Biochemist: The target is a YCII-related domain-containing protein from Nostoc sphaeroides, possibly just one domain of it, and the binder is a nanobody.

Target sequence: MSQLFAVVVATVREYYDYKNAHPEHDLNQLAWFREQYEKGTLLCCGPFFPHDGTGLWVIQAENLEAAQAIVNSSPRVRDGMLADSARVVKWEVHIGRDRFESVNR

Starting nanobody: QVQLQESGGGLVQAGGSLRLSCAASGSISSFKYMTWYRQAPGKQREWVATMDYDGDIGYASSVEGRFTLSRDNAKNTVYLQMNSLKPEDTAVYYCNLGDWPLDYWGQGTQVTVSS

Here is the predicted structure of the unmutated complex.
């Protein structure tokens, strides 16, 4: 049974300099997002306004360990661009779960 | 590949005004976010203002009421009107346009505000 997880992310302070030096990083990250979305593991993602490097990814996985493995496979983690403050937390949606069902979007 | 060229920086007395321009080599109407950042020597890059895809505009508290973000889609240009400038506004100003997580940066334009 798939569960929902909120991935509250923040990039490290070096991120702007890193991406300028490594233009492929964000291309790889976008490709990863699209892959996870097509698999159904990523439901939505985006930055928080006003774009201070923080954001939310909503993923579904069998359990927390699986959710963490998905997050760890991202270029953000592989390239060391996610801050240690980033969190993967089980998100118990008591109201509105049906609006995340892919068939109804 | 979109290229961004900032212009309009320079030296100005405190209390003065400058208008920064960020000219894009392609259409800006396809970008979801249009942001200005600034960086003073020895400091981290600081968010200044963003226009999001809904057209909402946010400003850092240090510039709100003095700076105005706008765009001209026909000219593929984003503007930052800076009024009532202070010495602490001295920085290199960077234009950032994107469709998260992808974005493009200009090379920056220097703004120096003398007392």
């Amino acid at each position: 049974m798939s569960q929902l997880f909120a991935v509250v992310v923040a990039t490290v302070r070096e991120y702007y300099d890193y991406k300028n030096a490594h233009p492929e990083h964000d291309l790889n990250q976008l490709a990863w997002f699209r892959e996870q979305y097509e698999k159904g593991t990523l439901l939505c993602c985006g930055p928080f306004f006003p774009h201070d490097g923080t954001g939310l990814w909503v993923i579904q996985a069998e359990n927390l360990e699986a959710a963490q493995a998905i997050v760890n496979s991202s270029p953000r983690v592989r390239d060391g661009m996610l801050a240690d403050s980033a969190r993967v937390v089980k998100w118990e949606v008591h109201i509105g779960r049906d609006r995340f069902e892919s068939v109804n979007r | 590949q979109v290229q961004l060229q900032e212009s309009g920086g320079g030296l100005v007395q405190a209390g003065g005004s400058l208008r920064l321009s960020c000219a894009a080599s392609g259409s800006i109407s396809s970008f979801k976010y249009m942001t200005w950042y600034r960086q003073a020597p020895g400091k981290q890059r600081e968010w200044v203002a963003t226009m999001d895809y809904d057209g909402d505009i946010g400003y850092a508290s240090s510039v709100e009421g003095r700076f105005t973000l706008s765009r001209d889609n026909a000219k593929n240009t984003v503007y930052l009107q800076m009024n009532s400038l202070k010495p602490e506004d001295t920085a290199v100003y960077y234009c950032n346009l994107g469709d998260w997580p992808l974005d493009y940066w200009g090379q920056g334009t220097q703004v120096t505000v003398s007392s």

How does this design sit on the target?

Structural biologist: The structures and binding effects here are all inferred by computation, not observed. Numbering runs sequentially along each chain, not by an antibody scheme.

In the nanobody's CDR3 loop, Trp100 lies against target Phe33, Cys45, Gly46 and Pro47. Binder Pro101 and Leu102 together cover target Asp26, Leu27, Leu30 and Phe33, all helical, while binder Asp103 forms a salt bridge with target Lys19. The target loop carrying Phe49, Pro50 and His51 meets binder Tyr33, Tyr37, Trp47, Thr50 and Asp52. Framework residues Tyr37 and Trp105 also touch target Tyr16.

Biochemist: What does Y53K in CDR2 do?

Structural biologist: It is predicted to bind about as well as the starting design, which we keep. Neither tyrosine nor lysine makes a lasting target contact here, which may be why trading a ring for a positive charge matters little in this design.

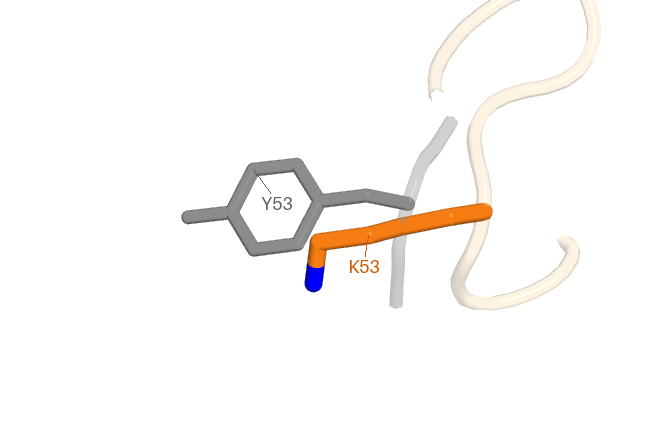
Y53K, with the old side chain gray and the new one orange; target residues, blue in these close-ups, are too distant to be drawn. The close-ups each come from a single predicted structure, whose polar contacts are dashed; the text goes by what most predictions agree on, which may be fewer bonds.

Biochemist: And its neighbour, with D52A?

Structural biologist: Predicted binding is essentially unchanged, so the substitution is not kept. Binder Asp52 rests against target Phe49, and alanine does too, suggesting that this contact has no need of the carboxylate.

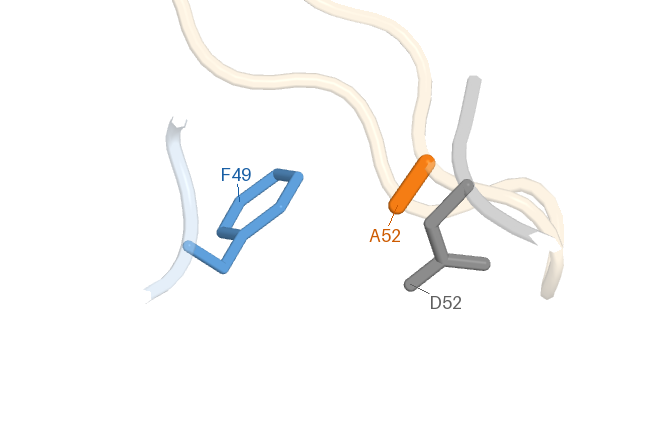
D52A beside target Phe49.

Biochemist: What about W100T in CDR3?

Structural biologist: That variant is predicted to bind worse, and Trp100 stays. The tryptophan spans target Phe33 and the strand from Cys45 to Pro47. With threonine, the nanobody cannot be placed reliably. A small, branched side chain probably covers too little of this largely nonpolar surface.

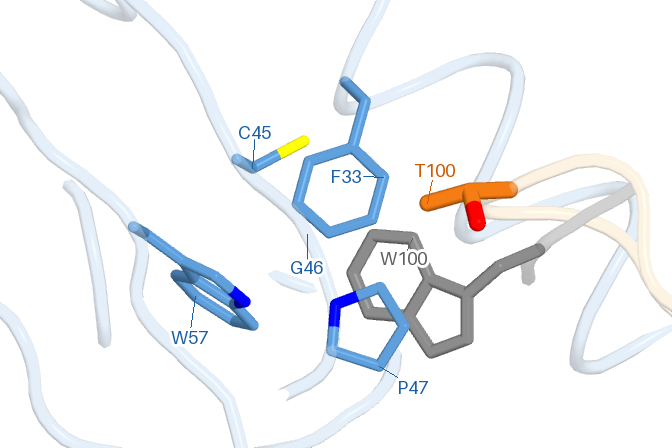
W100T with target Phe33, Cys45, Gly46, Pro47 and Trp57.

Biochemist: Suppose D52N, W100Y and L102M come together.

Structural biologist: The combination is predicted to bind better and becomes the best design so far. Binder Tyr100 retains the tryptophan's contacts and adds packing and a hydrogen bond with target Trp57, as suits a ring tipped with a hydroxyl. Binder Met102 touches target Asp26 and Leu27 but not Leu30, and binder Asn52 lets go of target Phe49.

The whole pose shifts as well. Binder Trp47 now reaches target Phe49, and binder Pro101 reaches target Gln29. Binder Asp103 gains a hydrogen bond to target Tyr16, losing both its salt bridge and its unfavorable closeness to target Asp26. The tyrosine is an appealing explanation, but the three substitutions cannot be credited separately here.

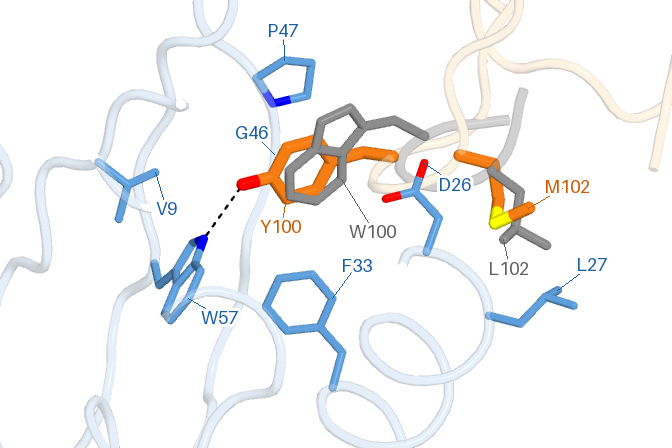
W100Y and L102M with target residues including Asp26, Leu27, Phe33, Pro47 and Trp57.

Biochemist: How does Y53K fare on this new background?

Structural biologist: Here it is predicted to bind worse, so Tyr53 remains. The tyrosine still has no stable target contact, yet the lysine variant has no dependable placement. The contacts don't explain this, but a substitution tolerated in one design can evidently be costly in another.

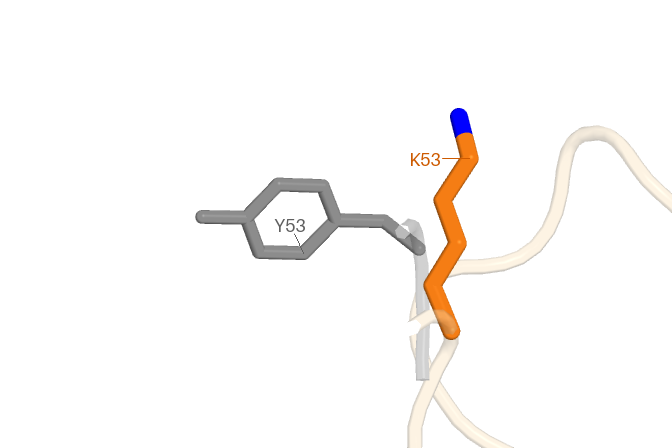
Y53K, with no target residue near enough to draw.

Biochemist: What happens with K32R in CDR1?

Structural biologist: The prediction is about level with the best design so far, which stays as it is. Both side chains are long and positively charged, and neither engages the target consistently.

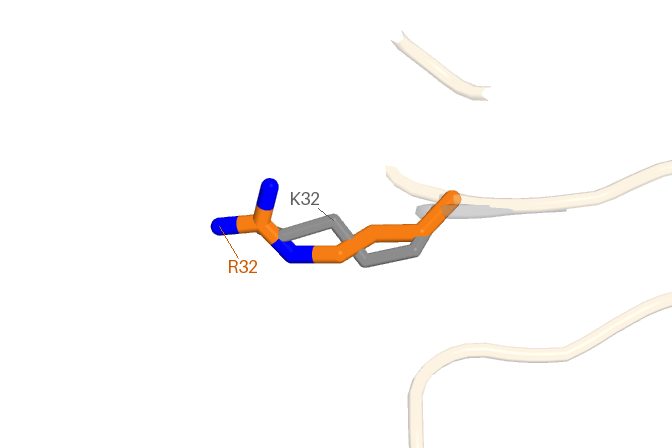
K32R, with no target residue within drawing range.

Biochemist: Take P101N, M102Y and D103N together, all in CDR3.

Structural biologist: This variant is predicted to bind far worse and is dropped. Before the change, binder Pro101 sits against target Gln29, Leu30 and Phe33, binder Met102 against target Asp26 and Leu27, and binder Asp103 hydrogen-bonds to target Tyr16. Afterwards, no trustworthy arrangement emerges. Removing proline's rigidity, adding a bulky ring and neutralizing a charge could each unsettle the loop.

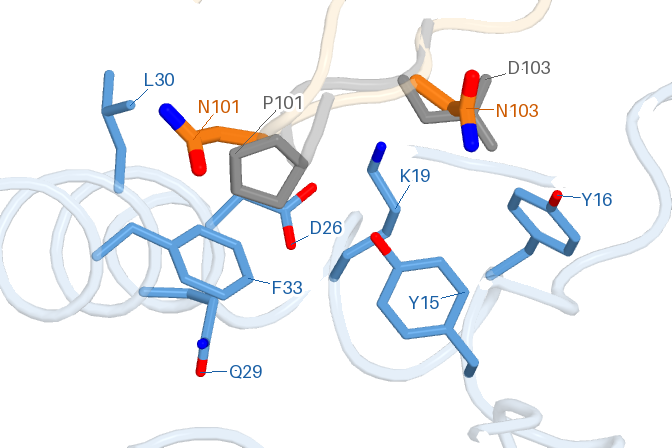
P101N and D103N laid onto the earlier design's pose, near target Tyr16, Lys19, Gln29, Leu30 and Phe33.

Biochemist: And D54S with Y100W?

Structural biologist: Predicted binding is much worse, and neither is kept. Binder Asp54 in CDR2 has no regular target partner, whereas binder Tyr100 hydrogen-bonds to target Trp57. The variant's position is too uncertain to assign new contacts. Suspicion falls on position 100, though this pair alone cannot settle it.

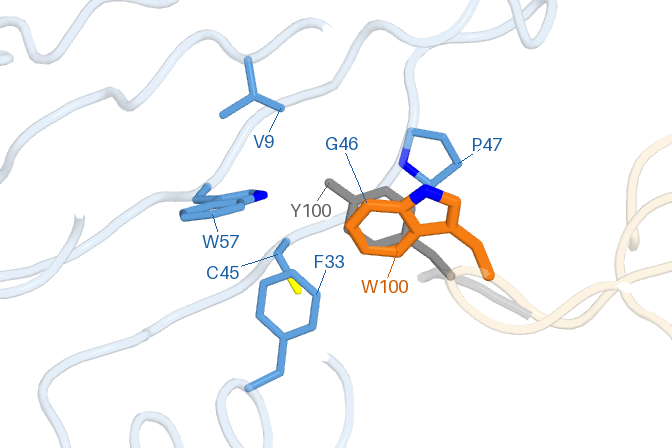
Y100W with target Val9, Phe33, Cys45, Gly46, Pro47 and Trp57.

Biochemist: What do M102I and Y104H do to CDR3?

Structural biologist: Together they are predicted to bind worse, so both are set aside. Binder Ile102 touches target Leu30 instead of Asp26 and Leu27, and binder His104 loses the tyrosine's glancing contact with target Lys19. Binder Tyr100 stops packing against target Trp57. Binder Asp103 leaves target Tyr16 and regains its salt bridge to Lys19, but again approaches the like charge of target Asp26.

This partly resembles the starting interface. Isoleucine branches near the backbone and may seat the loop differently from flexible methionine, although the histidine could contribute.

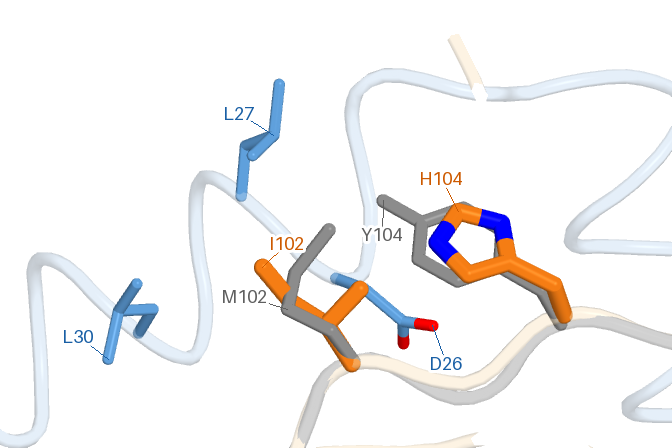
M102I and Y104H with target Asp26, Leu27 and Leu30.

Biochemist: How about D103G alone?

Structural biologist: It is predicted to bind far worse, and the aspartate stays. Binder Asp103 packs against and hydrogen-bonds to target Tyr16, while its backbone bonds to target Lys19. The glycine variant has no clear binding mode. Glycine could in principle keep a backbone bond, so the likelier costs are the missing side chain and a floppier loop.

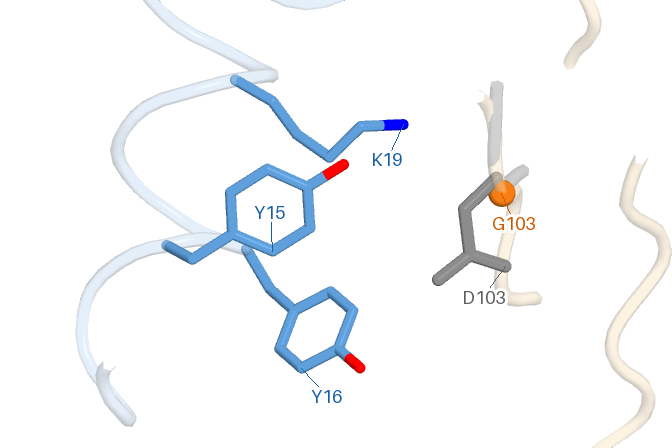
D103G near target Tyr15, Tyr16 and Lys19.

Biochemist: And Y100W by itself?

Structural biologist: Much worse binding is predicted, so Tyr100 is retained. Its contacts with target Phe33, Cys45 to Pro47 and Trp57 give way to an unresolved interface. This substitution is therefore enough to cause a large loss without D54S. Tryptophan is accommodated in the starting design, so I infer that the shifted pose, with Asn52 and Met102 in the binder, depends on tyrosine's size and hydroxyl.

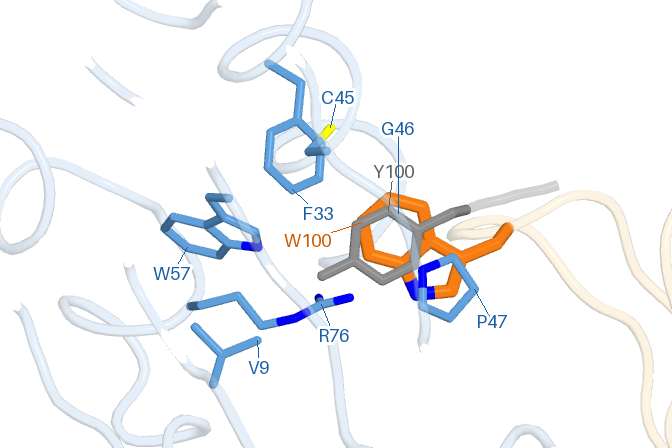
Y100W among target residues including Phe33, Pro47, Trp57 and Arg76.

Biochemist: What about Y33Q and T35Y in CDR1, along with Y104E?

Structural biologist: The trio is predicted to bind far worse and is discarded. Binder Tyr33 leans on target His51, which binder Thr35 only grazes, and binder Tyr104 brushes target Lys19. The new side chains cannot be located with confidence. Glutamine gives up aromatic packing, and tyrosine at 35 might crowd the histidine, but the glutamate's share is unknown.

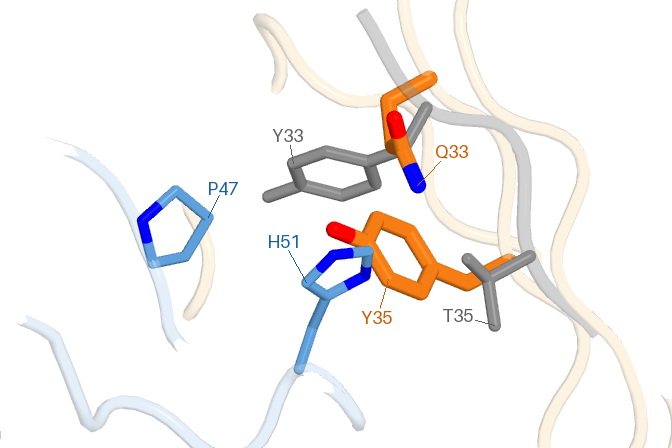
Y33Q and T35Y overlaid on the earlier design's pose, with target Pro47 and His51.

Biochemist: Does Y33M with Y100R change things?

Structural biologist: Predicted binding falls sharply, and neither carries forward. The binder loses the ring against target His51 and the ring against target Phe33 and Trp57, with no convincing fit in their place. Arginine's charge seems ill suited to the mostly nonpolar site around binder position 100, although its effect is not isolated.

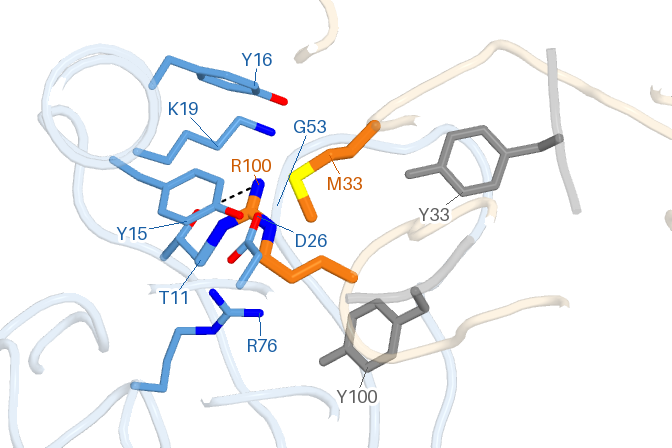
Y100R and Y33M with target residues including Tyr15, Tyr16, Lys19, Asp26 and Arg76.

Biochemist: What is the effect of P101E?

Structural biologist: The variant is predicted to bind far worse, so proline stays. Its ring fits against target Gln29, Leu30 and Phe33, whereas the glutamate variant finds no well-defined position. Glutamate probably both loosens the backbone and brings a charge to a greasy patch of helix.

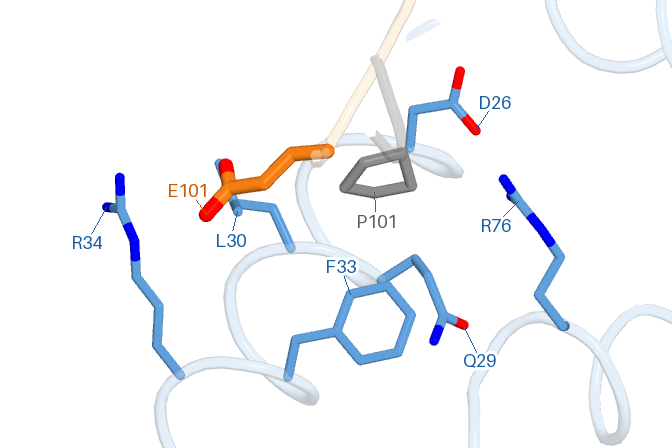
P101E laid onto the earlier design's pose, near target Gln29, Leu30, Phe33 and Arg76.

Biochemist: Now pair K32R with G58E in CDR2.

Structural biologist: This pair is predicted to bind far better, making it the best design so far. Neither position holds a target contact before or after, but elsewhere binder Asn96 gains a hydrogen bond to target His51. Since K32R alone makes little difference on the same background, G58E is implicated, by itself or with the arginine. Replacing glycine might steady the nanobody's binding face, though direct contacts at these positions cannot explain the gain.

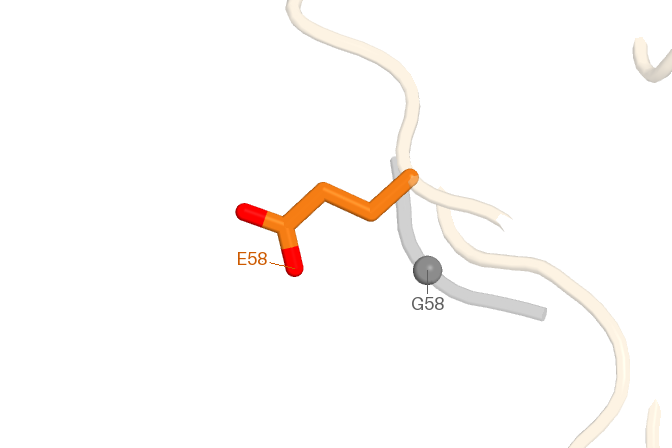
G58E, with no target residue close enough to show.

Biochemist: From there, what do N52D, Y100W and M102G give?

Structural biologist: A design predicted to bind much worse, which is not kept. Binder Asn52 has no persistent contact to lose, but Tyr100 bonds to target Trp57, and binder Met102 now covers target Asp26, Leu27 and Leu30. The variant's docking is uncertain. The loss agrees with the earlier Y100W result, and glycine also removes the side chain lying along the helix.

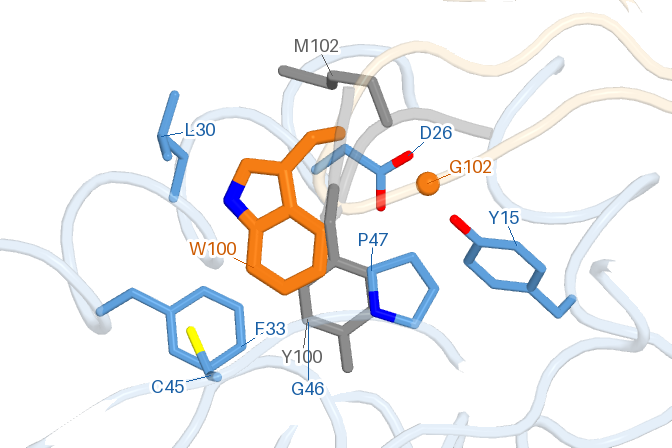
Y100W and M102G with target residues including Asp26, Leu30, Phe33 and Pro47.

Biochemist: And Y33K, P101T and D103V?

Structural biologist: These too are predicted to bind far worse, and are left behind. In the best design so far, binder Tyr33 meets target His51, and binder Asp103 bonds to target Tyr16 and Lys19. Binder Pro101 supplements its helix packing with backbone hydrogen bonds to target Tyr15 and Arg76. No reliable complex emerges for the variant, plausibly because an aromatic ring, a backbone constraint and a polar partner all disappear at once.

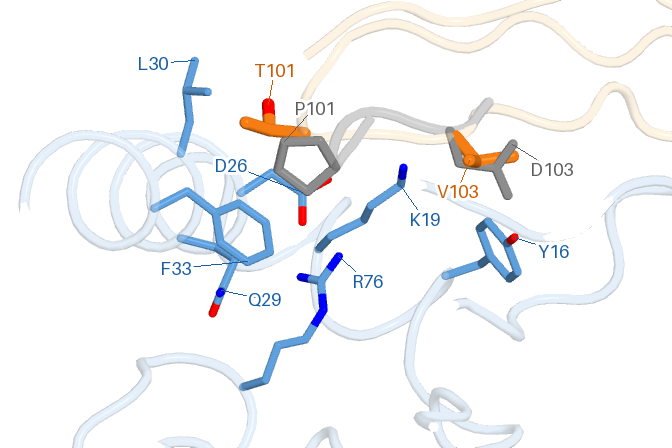
P101T and D103V overlaid on the earlier design's pose, near target Tyr16, Lys19, Leu30, Phe33 and Arg76.

Biochemist: What does T35S in CDR1 do?

Structural biologist: It is predicted to bind better and is carried forward. Binder Thr35 only skims target His51, and serine has no lasting contact. Binder Thr50 also loses its packing against target Phe49. Removing a methyl group may let neighbouring residues settle, but the contacts offer no clear explanation.

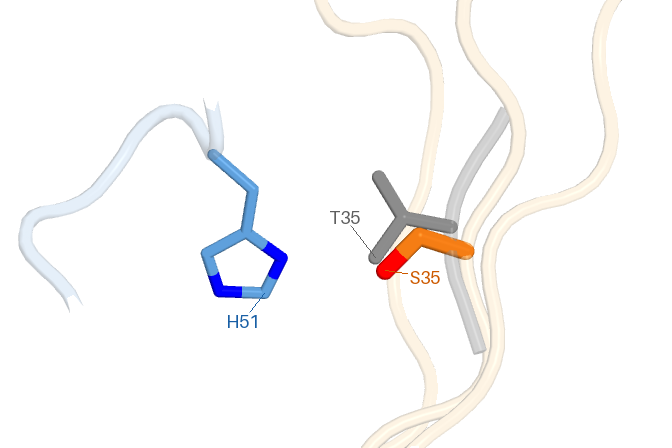
T35S beside target His51.

Biochemist: Which design is best overall?

Structural biologist: The one carrying K32R, T35S, D52N, G58E, W100Y and L102M. It is predicted to bind far better than the start, and its interface is modelled with confidence.

Final nanobody: QVQLQESGGGLVQAGGSLRLSCAASGSISSFRYMSWYRQAPGKQREWVATMNYDGDIEYASSVEGRFTLSRDNAKNTVYLQMNSLKPEDTAVYYCNLGDYPMDYWGQGTQVTVSS

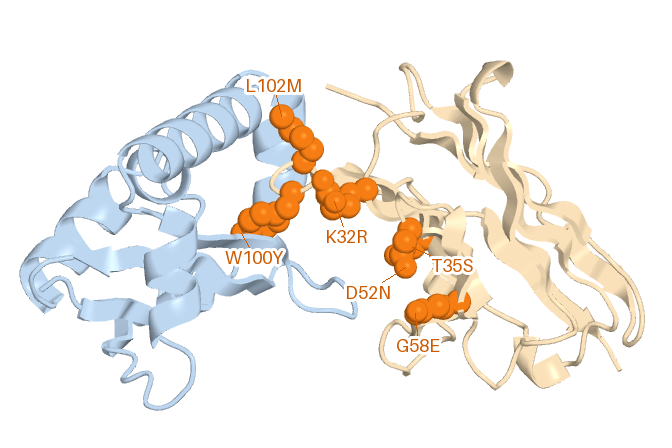
The whole final complex, with the target pale blue, the binder pale orange and side chains that differ from the start as orange spheres.

Biochemist: So what does this target want from a binder?

Structural biologist: The predictions favor a CDR3 with tyrosine at 100, covering target Phe33 and Cys45 to Pro47 while hydrogen-bonding to Trp57. They favor rigid proline at 101 and flexible, nonpolar methionine at 102 against the target helix, then aspartate at 103 for target Tyr16, which binder Trp105 also engages. The target's Phe49 to His51 loop is held by the binder's aromatic Tyr33, Tyr37 and Trp47, plus a hydrogen bond from Asn96. Outside the steady contacts, they favor a small serine at binder position 35 and glutamate at 58, seen only alongside Arg32.

They argue against threonine at 100, a return to tryptophan there once the pose has shifted, glutamate at 101, glycine at 103 and, in the shifted pose, lysine at 53. Replacing binder Tyr33 or Met102 also looks risky, although that evidence comes only from combined substitutions.